Scientist: Which surface of the Hymenobacter YcxB family protein does this nanobody cover?

The target is: MRWLLWGWAAVLPLTLLLPPLHLGWLLPVYYLAVFGPLVFYSALLRQPAWVQVDPDCITWANPADGPVVGYQFADLRAYRFEWTKNDNKLLLYPREGAKIVLSGRFHKEFWTMEEAFKQAIRRYNQAHPGAEIAQEPDALEKYFTSPLATKVLWALLALGAAAVAWGISHDAPGPAYLPLLLIGLPYLLVWANFYYERP

The starting binder is: QVQLVESGGGLVQAGDSLRLSCAASGRPLIARALGWFRQAPGKERERVASIDGFDGSTDYADSVKGRFTISRDNAKRTLYLQMNTLKPEDTAVYYCAALSLSYRTYWGQGTQVTVSS

A model of the two together, with the target as the first chain:
Amino acid sequence: MRWLLWGWAAVLPLTLLLPPLHLGWLLPVYYLAVFGPLVFYSALLRQPAWVQVDPDCITWANPADGPVVGYQFADLRAYRFEWTKNDNKLLLYPREGAKIVLSGRFHKEFWTMEEAFKQAIRRYNQAHPGAEIAQEPDALEKYFTSPLATKVLWALLALGAAAVAWGISHDAPGPAYLPLLLIGLPYLLVWANFYYERP
Amino acid sequence: QVQLVESGGGLVQAGDSLRLSCAASGRPLIARALGWFRQAPGKERERVASIDGFDGSTDYADSVKGRFTISRDNAKRTLYLQMNTLKPEDTAVYYCAALSLSYRTYWGQGTQVTVSS
Repeated sequence: MRWLLWGWAAVLPLTLLLPPLHLGWLLPVYYLAVFGPLVFYSALLRQPAWVQVDPDCITWANPADGPVVGYQFADLRAYRFEWTKNDNKLLLYPREGAKIVLSGRFHKEFWTMEEAFKQAIRRYNQAHPGAEIAQEPDALEKYFTSPLATKVLWALLALGAAAVAWGISHDAPGPAYLPLLLIGLPYLLVWANFYYERP
Repeated sequence: QVQLVESGGGLVQAGDSLRLSCAASGRPLIARALGWFRQAPGKERERVASIDGFDGSTDYADSVKGRFTISRDNAKRTLYLQMNTLKPEDTAVYYCAALSLSYRTYWGQGTQVTVSS
């Protein structure tokens, strides 16, 4: 979703400039064509009234007496649980198709469902070693656990050392410290946090 | 390893106050969220109070709004739950939890709170 925000930021200034060019009428249509499907798709992912976990599938419904929807575990490649101060989510990643977001606001039983689902996934994975369902990392975790993130860390350390050496040589240590404090140290702290949580 | 240890539970009378503490030990953890949960006998675990790990904003279950206050002390690596005006229905095992940057949930072992009438 961050690239949608970047696209939004890039297009919004053009919206303000196009009325003098008589092309401003096209921008609302452009916004609907580009972002409309994503907003509509997001609105289709609703809070289910209930969620049921069986040994080989997960099913839900919204409303409670509506059509039952679900996935066999064989059709899933990954999952992720997220929670914040006021919401809990289960993300399902089908082998084919878009991810599915189930909001945990749907019931008081979210934590019971989480334990049941994790237990069912463990049993499924033990029975299907070649088709295991993995916990999906988000983009931040993917980046910071990659070899590229480690290479960037060493580059930041090397640049910081060079900046300190330059500052000492020119009797100007203040500017030499700033990149280390503003970029390198926070980067190191986040990198180390993911390093200790690597499987 | 990250370990969470709750303390401060016990037996109190209805209307009393109690302060729970959750001390983190082991490696430092950048938490996306921290919270207190409770589980009464025969009932499912429920969220009581939570705090955002970055902006510090809070959220409470409706049953405890105005009576309970969640807070944290980063220097002591401790999460607190101030429970005021306790009721018998607040009787449960209270757990603290932390959600890591990698979406792993670390749980404490729990502390018993019993409120008699």

Colleague: It covers a strand and loop around target W83 and K85, a helical patch at W111, the loop residue D138, and a helix bearing N193, F194 and E197. Numbering runs sequentially along each chain, not by an antibody scheme. The structures, and every verdict on whether binding rises, falls or holds, are computed rather than measured.

Scientist: What do I30R, S100Q and R104L do to the binder?

Colleague: Predicted affinity decreases. Binder I30 rests against target N193, while S100 and R104 hydrogen-bond to target E197, the latter through its backbone. The mutant has no reliable placement, so disruption of those bonds is only an inference.

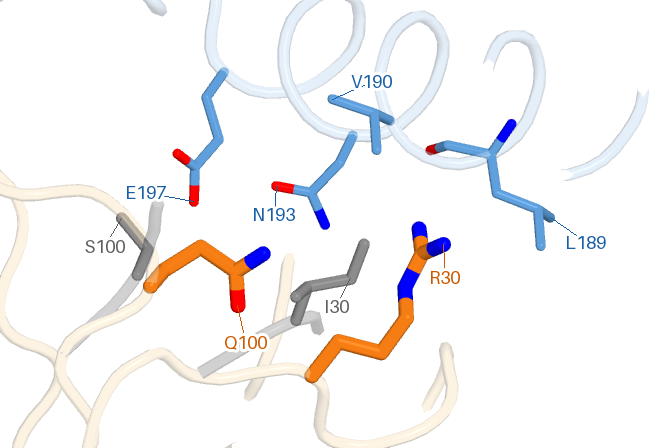
I30R and S100Q overlaid on the incumbent's pose near target N193 and E197, with old side chains gray, new ones orange and target residues blue. Only one of the repeated predictions is pictured each time, with dashes for its possible hydrogen bonds; a bond that most other predictions lack is treated as absent in the text.

Scientist: And L101M alone?

Colleague: It is predicted to bind more weakly. In CDR3, L101 lies against target N193 and F194. Methionine's contacts are uncertain, but branched leucine may fit there better than a longer, flexible chain.

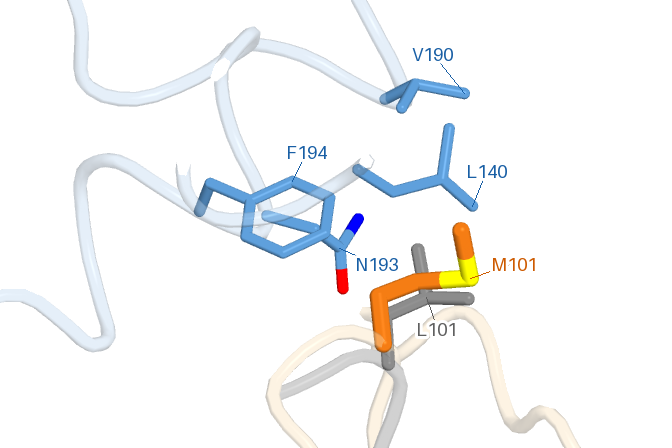
L101M beside target N193 and F194.

Scientist: How about R27D, S102H and Y106N?

Colleague: The predicted effect is negative. All three original residues engage target E197, R27 by a salt bridge and the others by hydrogen bonds. No clear pose emerges; aspartate could repel that glutamate, but no mutation is isolated.

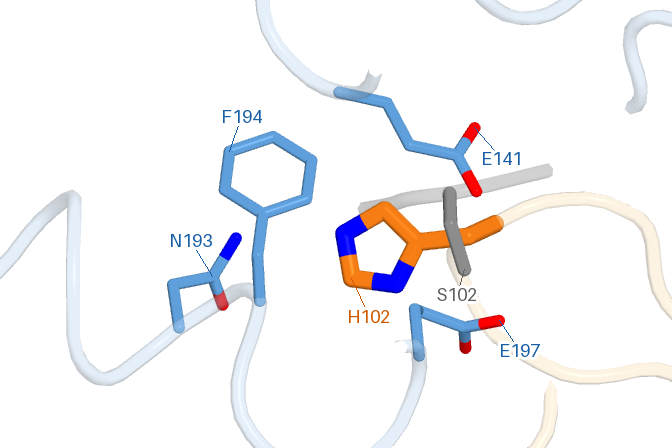
S102H near target F194 and E197.

Scientist: What happens with G35L, S50E and S102T?

Colleague: Modelled binding weakens. Binder G35 grazes target W83, S50 bonds to the backbone of target K85, and S102 bonds to target E197. Each replacement is larger and might crowd its site, though the new geometry is unresolved.

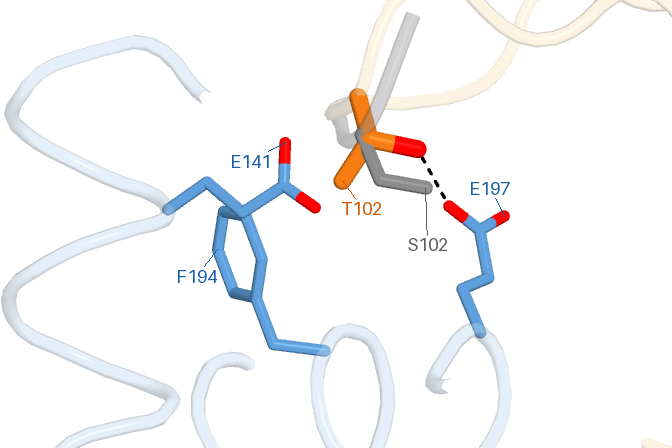
S102T near target E141, F194 and E197.

Scientist: And S50R, D59Y and L101S?

Colleague: Predicted affinity falls. In CDR2, S50 and D59 lie against target K85, where arginine could meet repulsion, and serine at 101 would offer target F194 little nonpolar surface. Without a dependable pose, either explanation is tentative.

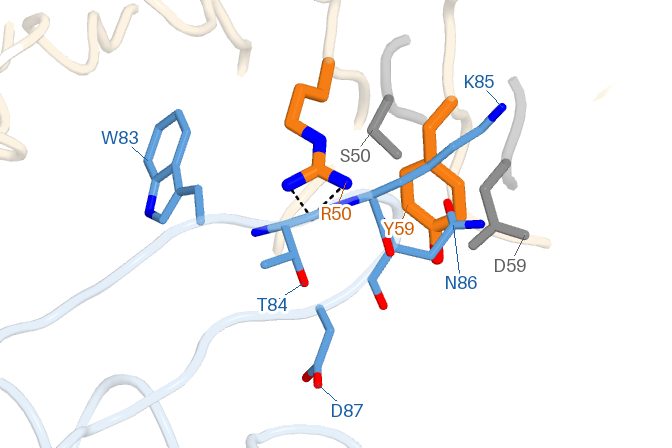
S50R and D59Y beside target K85 and N86.

Scientist: What of A33I, S100H and R104N?

Colleague: This mutant is expected to bind more weakly. Binder A33 sits against target W83 and T84, and the other mutations replace partners of target E197. The new contacts cannot be assigned, nor can the blame.

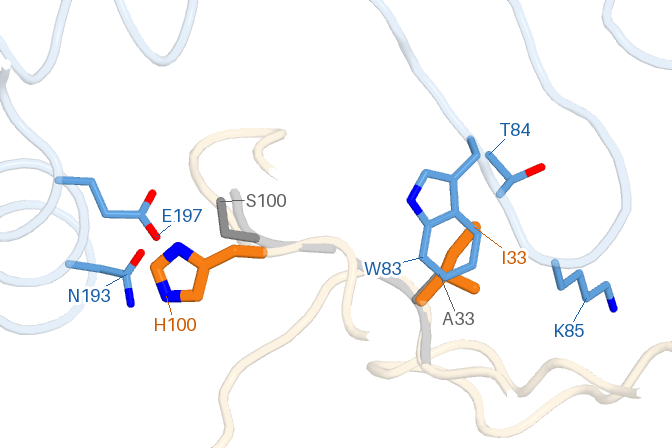
A33I and S100H overlaid on the incumbent's pose near target W83, T84 and E197.

Scientist: What does S102Y do by itself?

Colleague: Its predicted effect is negative. Binder S102 touches target F194 while bonding to E197. Tyrosine has no settled position in the model; it keeps a hydroxyl, but probably holds it too far out for that bond.

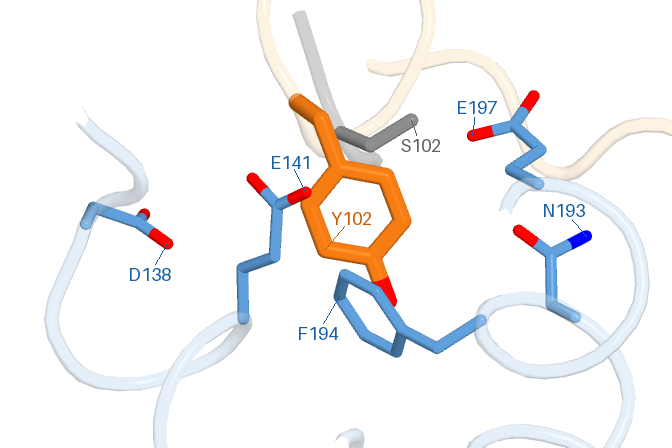
S102Y overlaid on the incumbent's pose near target F194 and E197.

Scientist: And A33G?

Colleague: Predicted affinity increases, and this mutant replaces the start as the incumbent. Glycine in CDR1 only brushes target W83 and T84. Elsewhere, binder I30 reaches target L189 and S102 gains a backbone hydrogen bond with target Q135, while S50 loses target K85 and R104 its bond to target E197. The binder may resettle, but these trades do not clearly explain the gain.

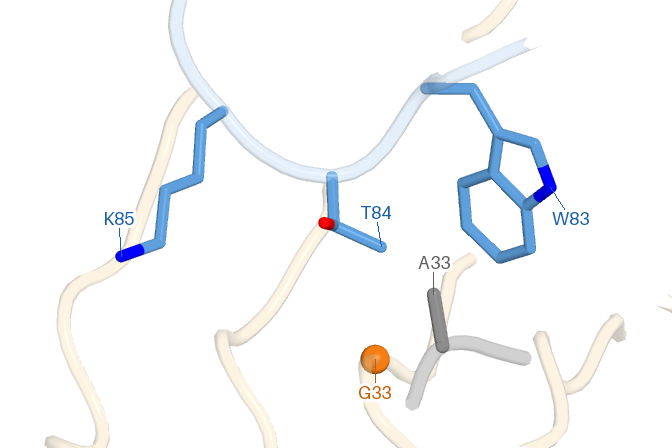
A33G beside target W83, T84 and K85.

Scientist: How does Y103D fare?

Colleague: It is predicted to bind far more weakly. The CDR3 tyrosine lies against target R80 and E82. The mutant cannot be placed reliably; plausibly, it suffers from losing the ring and adding negative charge near target E82 and D138.

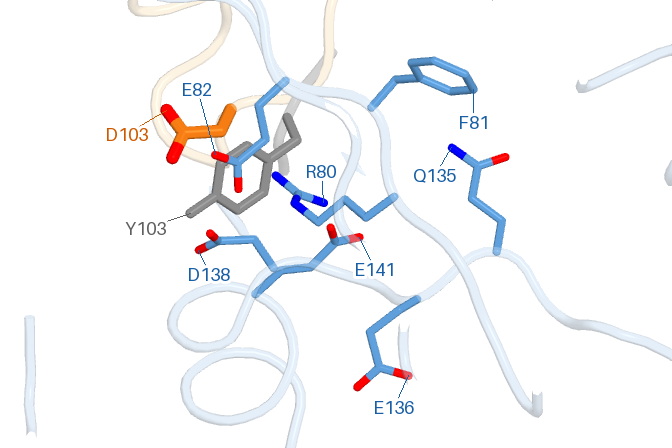
Y103D among target R80, E82 and D138.

Scientist: What about I30L?

Colleague: The predicted effect is positive, so L30 is carried forward. Leucine keeps isoleucine's contacts with target L189, V190 and N193 and adds a backbone hydrogen bond with N193. Moving the branch outward may let CDR1 settle against this helix.

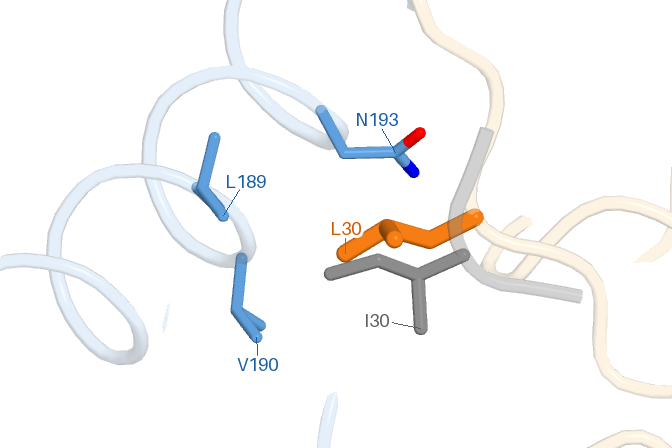
I30L beside target L189, V190 and N193.

Scientist: And L34V, D59S and Y103T?

Colleague: Predicted affinity drops sharply. Binder L34 and D59 scarcely reach the target, whereas Y103 now contacts target R80, E82 and D138, hydrogen-bonding to the last. Losing the ring is the likeliest cause, although the mutations come together and their pose is uncertain.

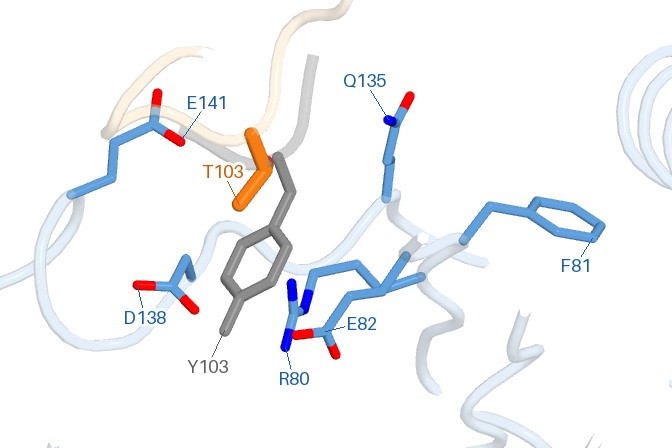
Y103T near target R80, E82 and D138.

Scientist: What follows from R32T, L99Y and Y103H?

Colleague: A strongly negative predicted effect. Threonine cannot keep binder R32's salt bridge to target D138, tyrosine enlarges L99 against target W83 and T84, and histidine shrinks the ring at 103. With no trustworthy pose, any could contribute.

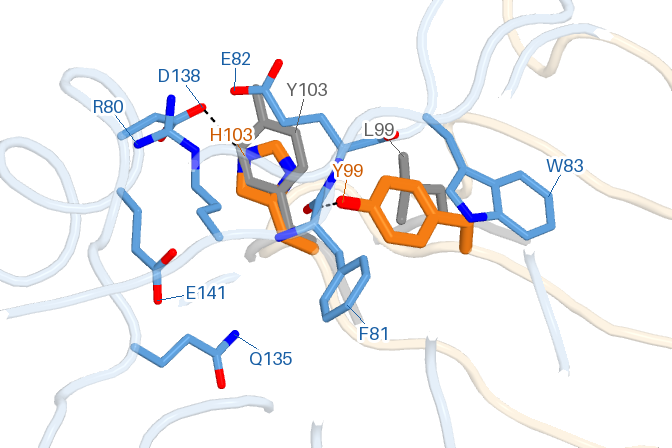
Y103H and L99Y near target E82, W83 and D138.

Scientist: And L101H alone?

Colleague: It is predicted to bind much more weakly. Binder L101 leans on target F194. Histidine's placement is unclear, but a polar ring probably suits this nonpolar contact poorly, and the methionine result suggests shape matters too.

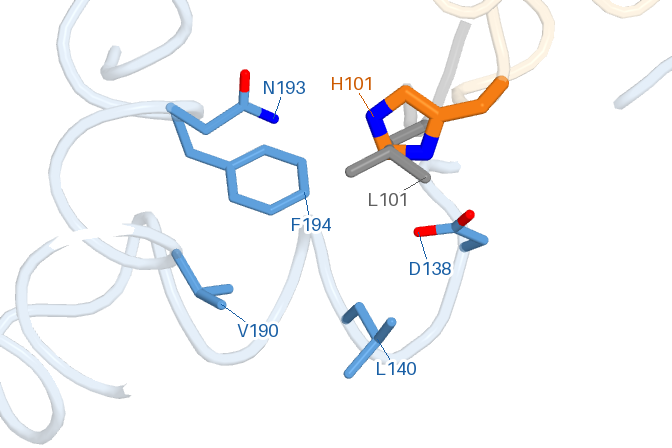
L101H near target L140, V190 and F194.

Scientist: How about G33V, L34M and S50I?

Colleague: This mutant is predicted to bind more tightly and becomes the incumbent. V33 packs against target W83, which glycine only brushed, while M34 stays marginal. I50 trades serine's bond to the target T84 backbone for contact with W83 and K85. Binder R47 also gains a bond to the target K85 backbone. Added nonpolar packing may explain the shared gain, and position 33 evidently need not be glycine.

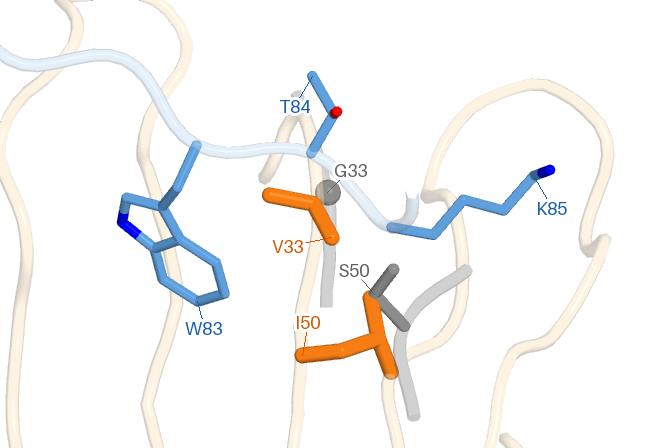
S50I and G33V beside target W83, T84 and K85.

Scientist: What do L30F, L101T and S102Y give?

Colleague: A large decrease in predicted affinity. The original residues all meet one target helix: L30 at V190 and N193, L101 at F194, and S102 at F194 and E197. The new arrangement is undetermined. S102Y was unfavorable alone, but may not account for the whole loss.

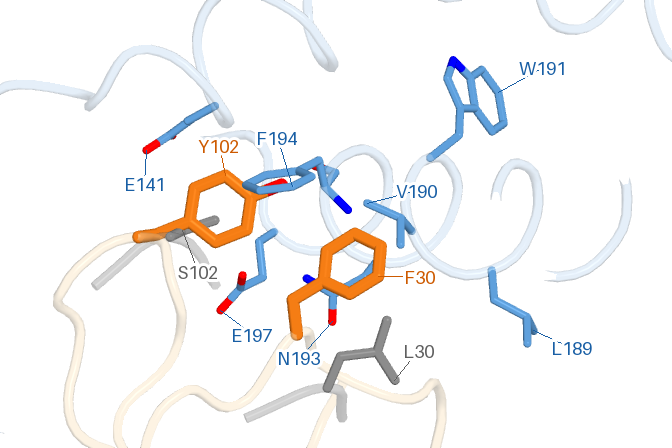
S102Y and L30F overlaid on the incumbent's pose near target V190, N193, F194 and E197.

Scientist: And L99Q, S100T and Y103N?

Colleague: Modelled binding is far weaker. Binder L99 contacts target E82 and W83, S100 bonds to target E197, and Y103 covers target R80, E82 and D138. No convincing pose results; polar amides may be poor substitutes for the leucine and the ring.

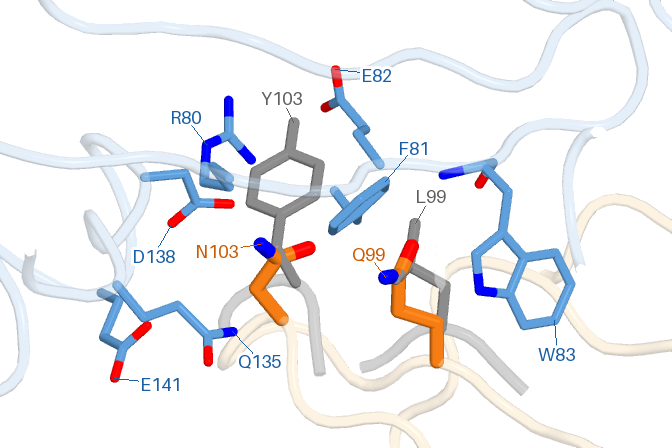
Y103N and L99Q near target R80, E82, W83 and D138.

Scientist: What about L29F, A31V and Y103W?

Colleague: Predicted affinity increases, and all three are kept. F29, like leucine, hardly meets the target, and position 31 still makes no steady contact. W103 retains tyrosine's packing and backbone bond with target Q135, adding a hydrogen bond to D138. Binder R45 also gains target W111, while I50 loses target W83. The broad indole with its NH donor is a plausible cause, though not isolated.

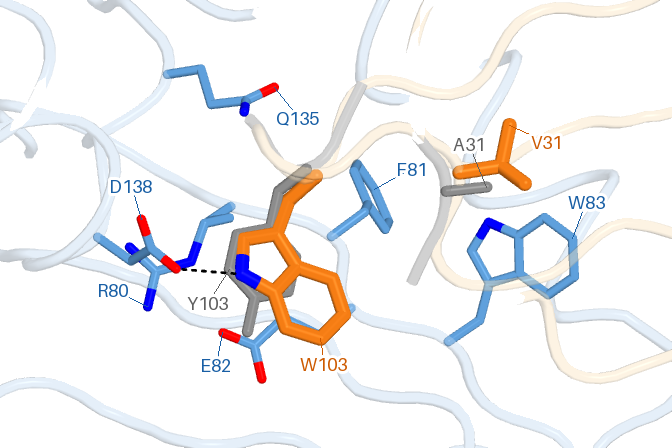
Y103W and A31V with target R80, E82, Q135 and D138.

Scientist: Which design is best overall?

Colleague: The incumbent, carrying L29F, I30L, A31V, A33V, L34M, S50I and Y103W. It is predicted to bind far more tightly than the start, with moderate confidence in its interface.

Its sequence is: QVQLVESGGGLVQAGDSLRLSCAASGRPFLVRVMGWFRQAPGKERERVAIIDGFDGSTDYADSVKGRFTISRDNAKRTLYLQMNTLKPEDTAVYYCAALSLSWRTYWGQGTQVTVSS

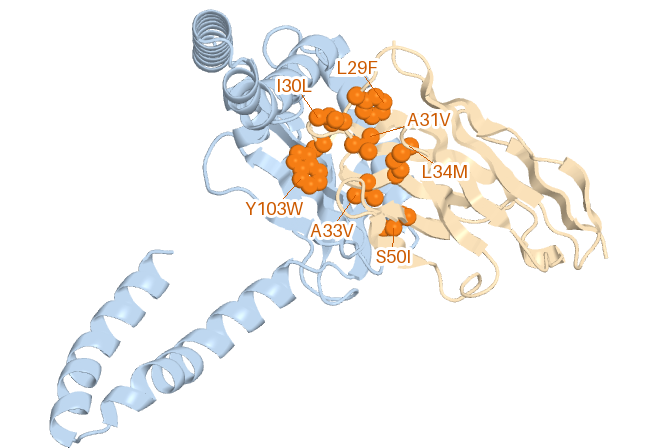
The final complex, with the target pale blue, the binder pale orange and side chains differing from the start as orange spheres.

Scientist: So what does this target want from a binder?

Colleague: The predictions favor a large aromatic at binder 103 over target R80, E82 and D138, leucine at 101 against target F194, and leucine at 30 against target V190 and N193. They favor nonpolar contact with target W83 from binder V33, F37 and L99, with I50 beside target K85. They also favor keeping binder S100, S102 and Y106 as hydrogen-bond donors to target E197, and R32 paired with target D138, though much of that evidence comes from combined mutations. They argue against small polar or acidic residues at binder 103, polar or more flexible ones at 101, and added bulk at 102.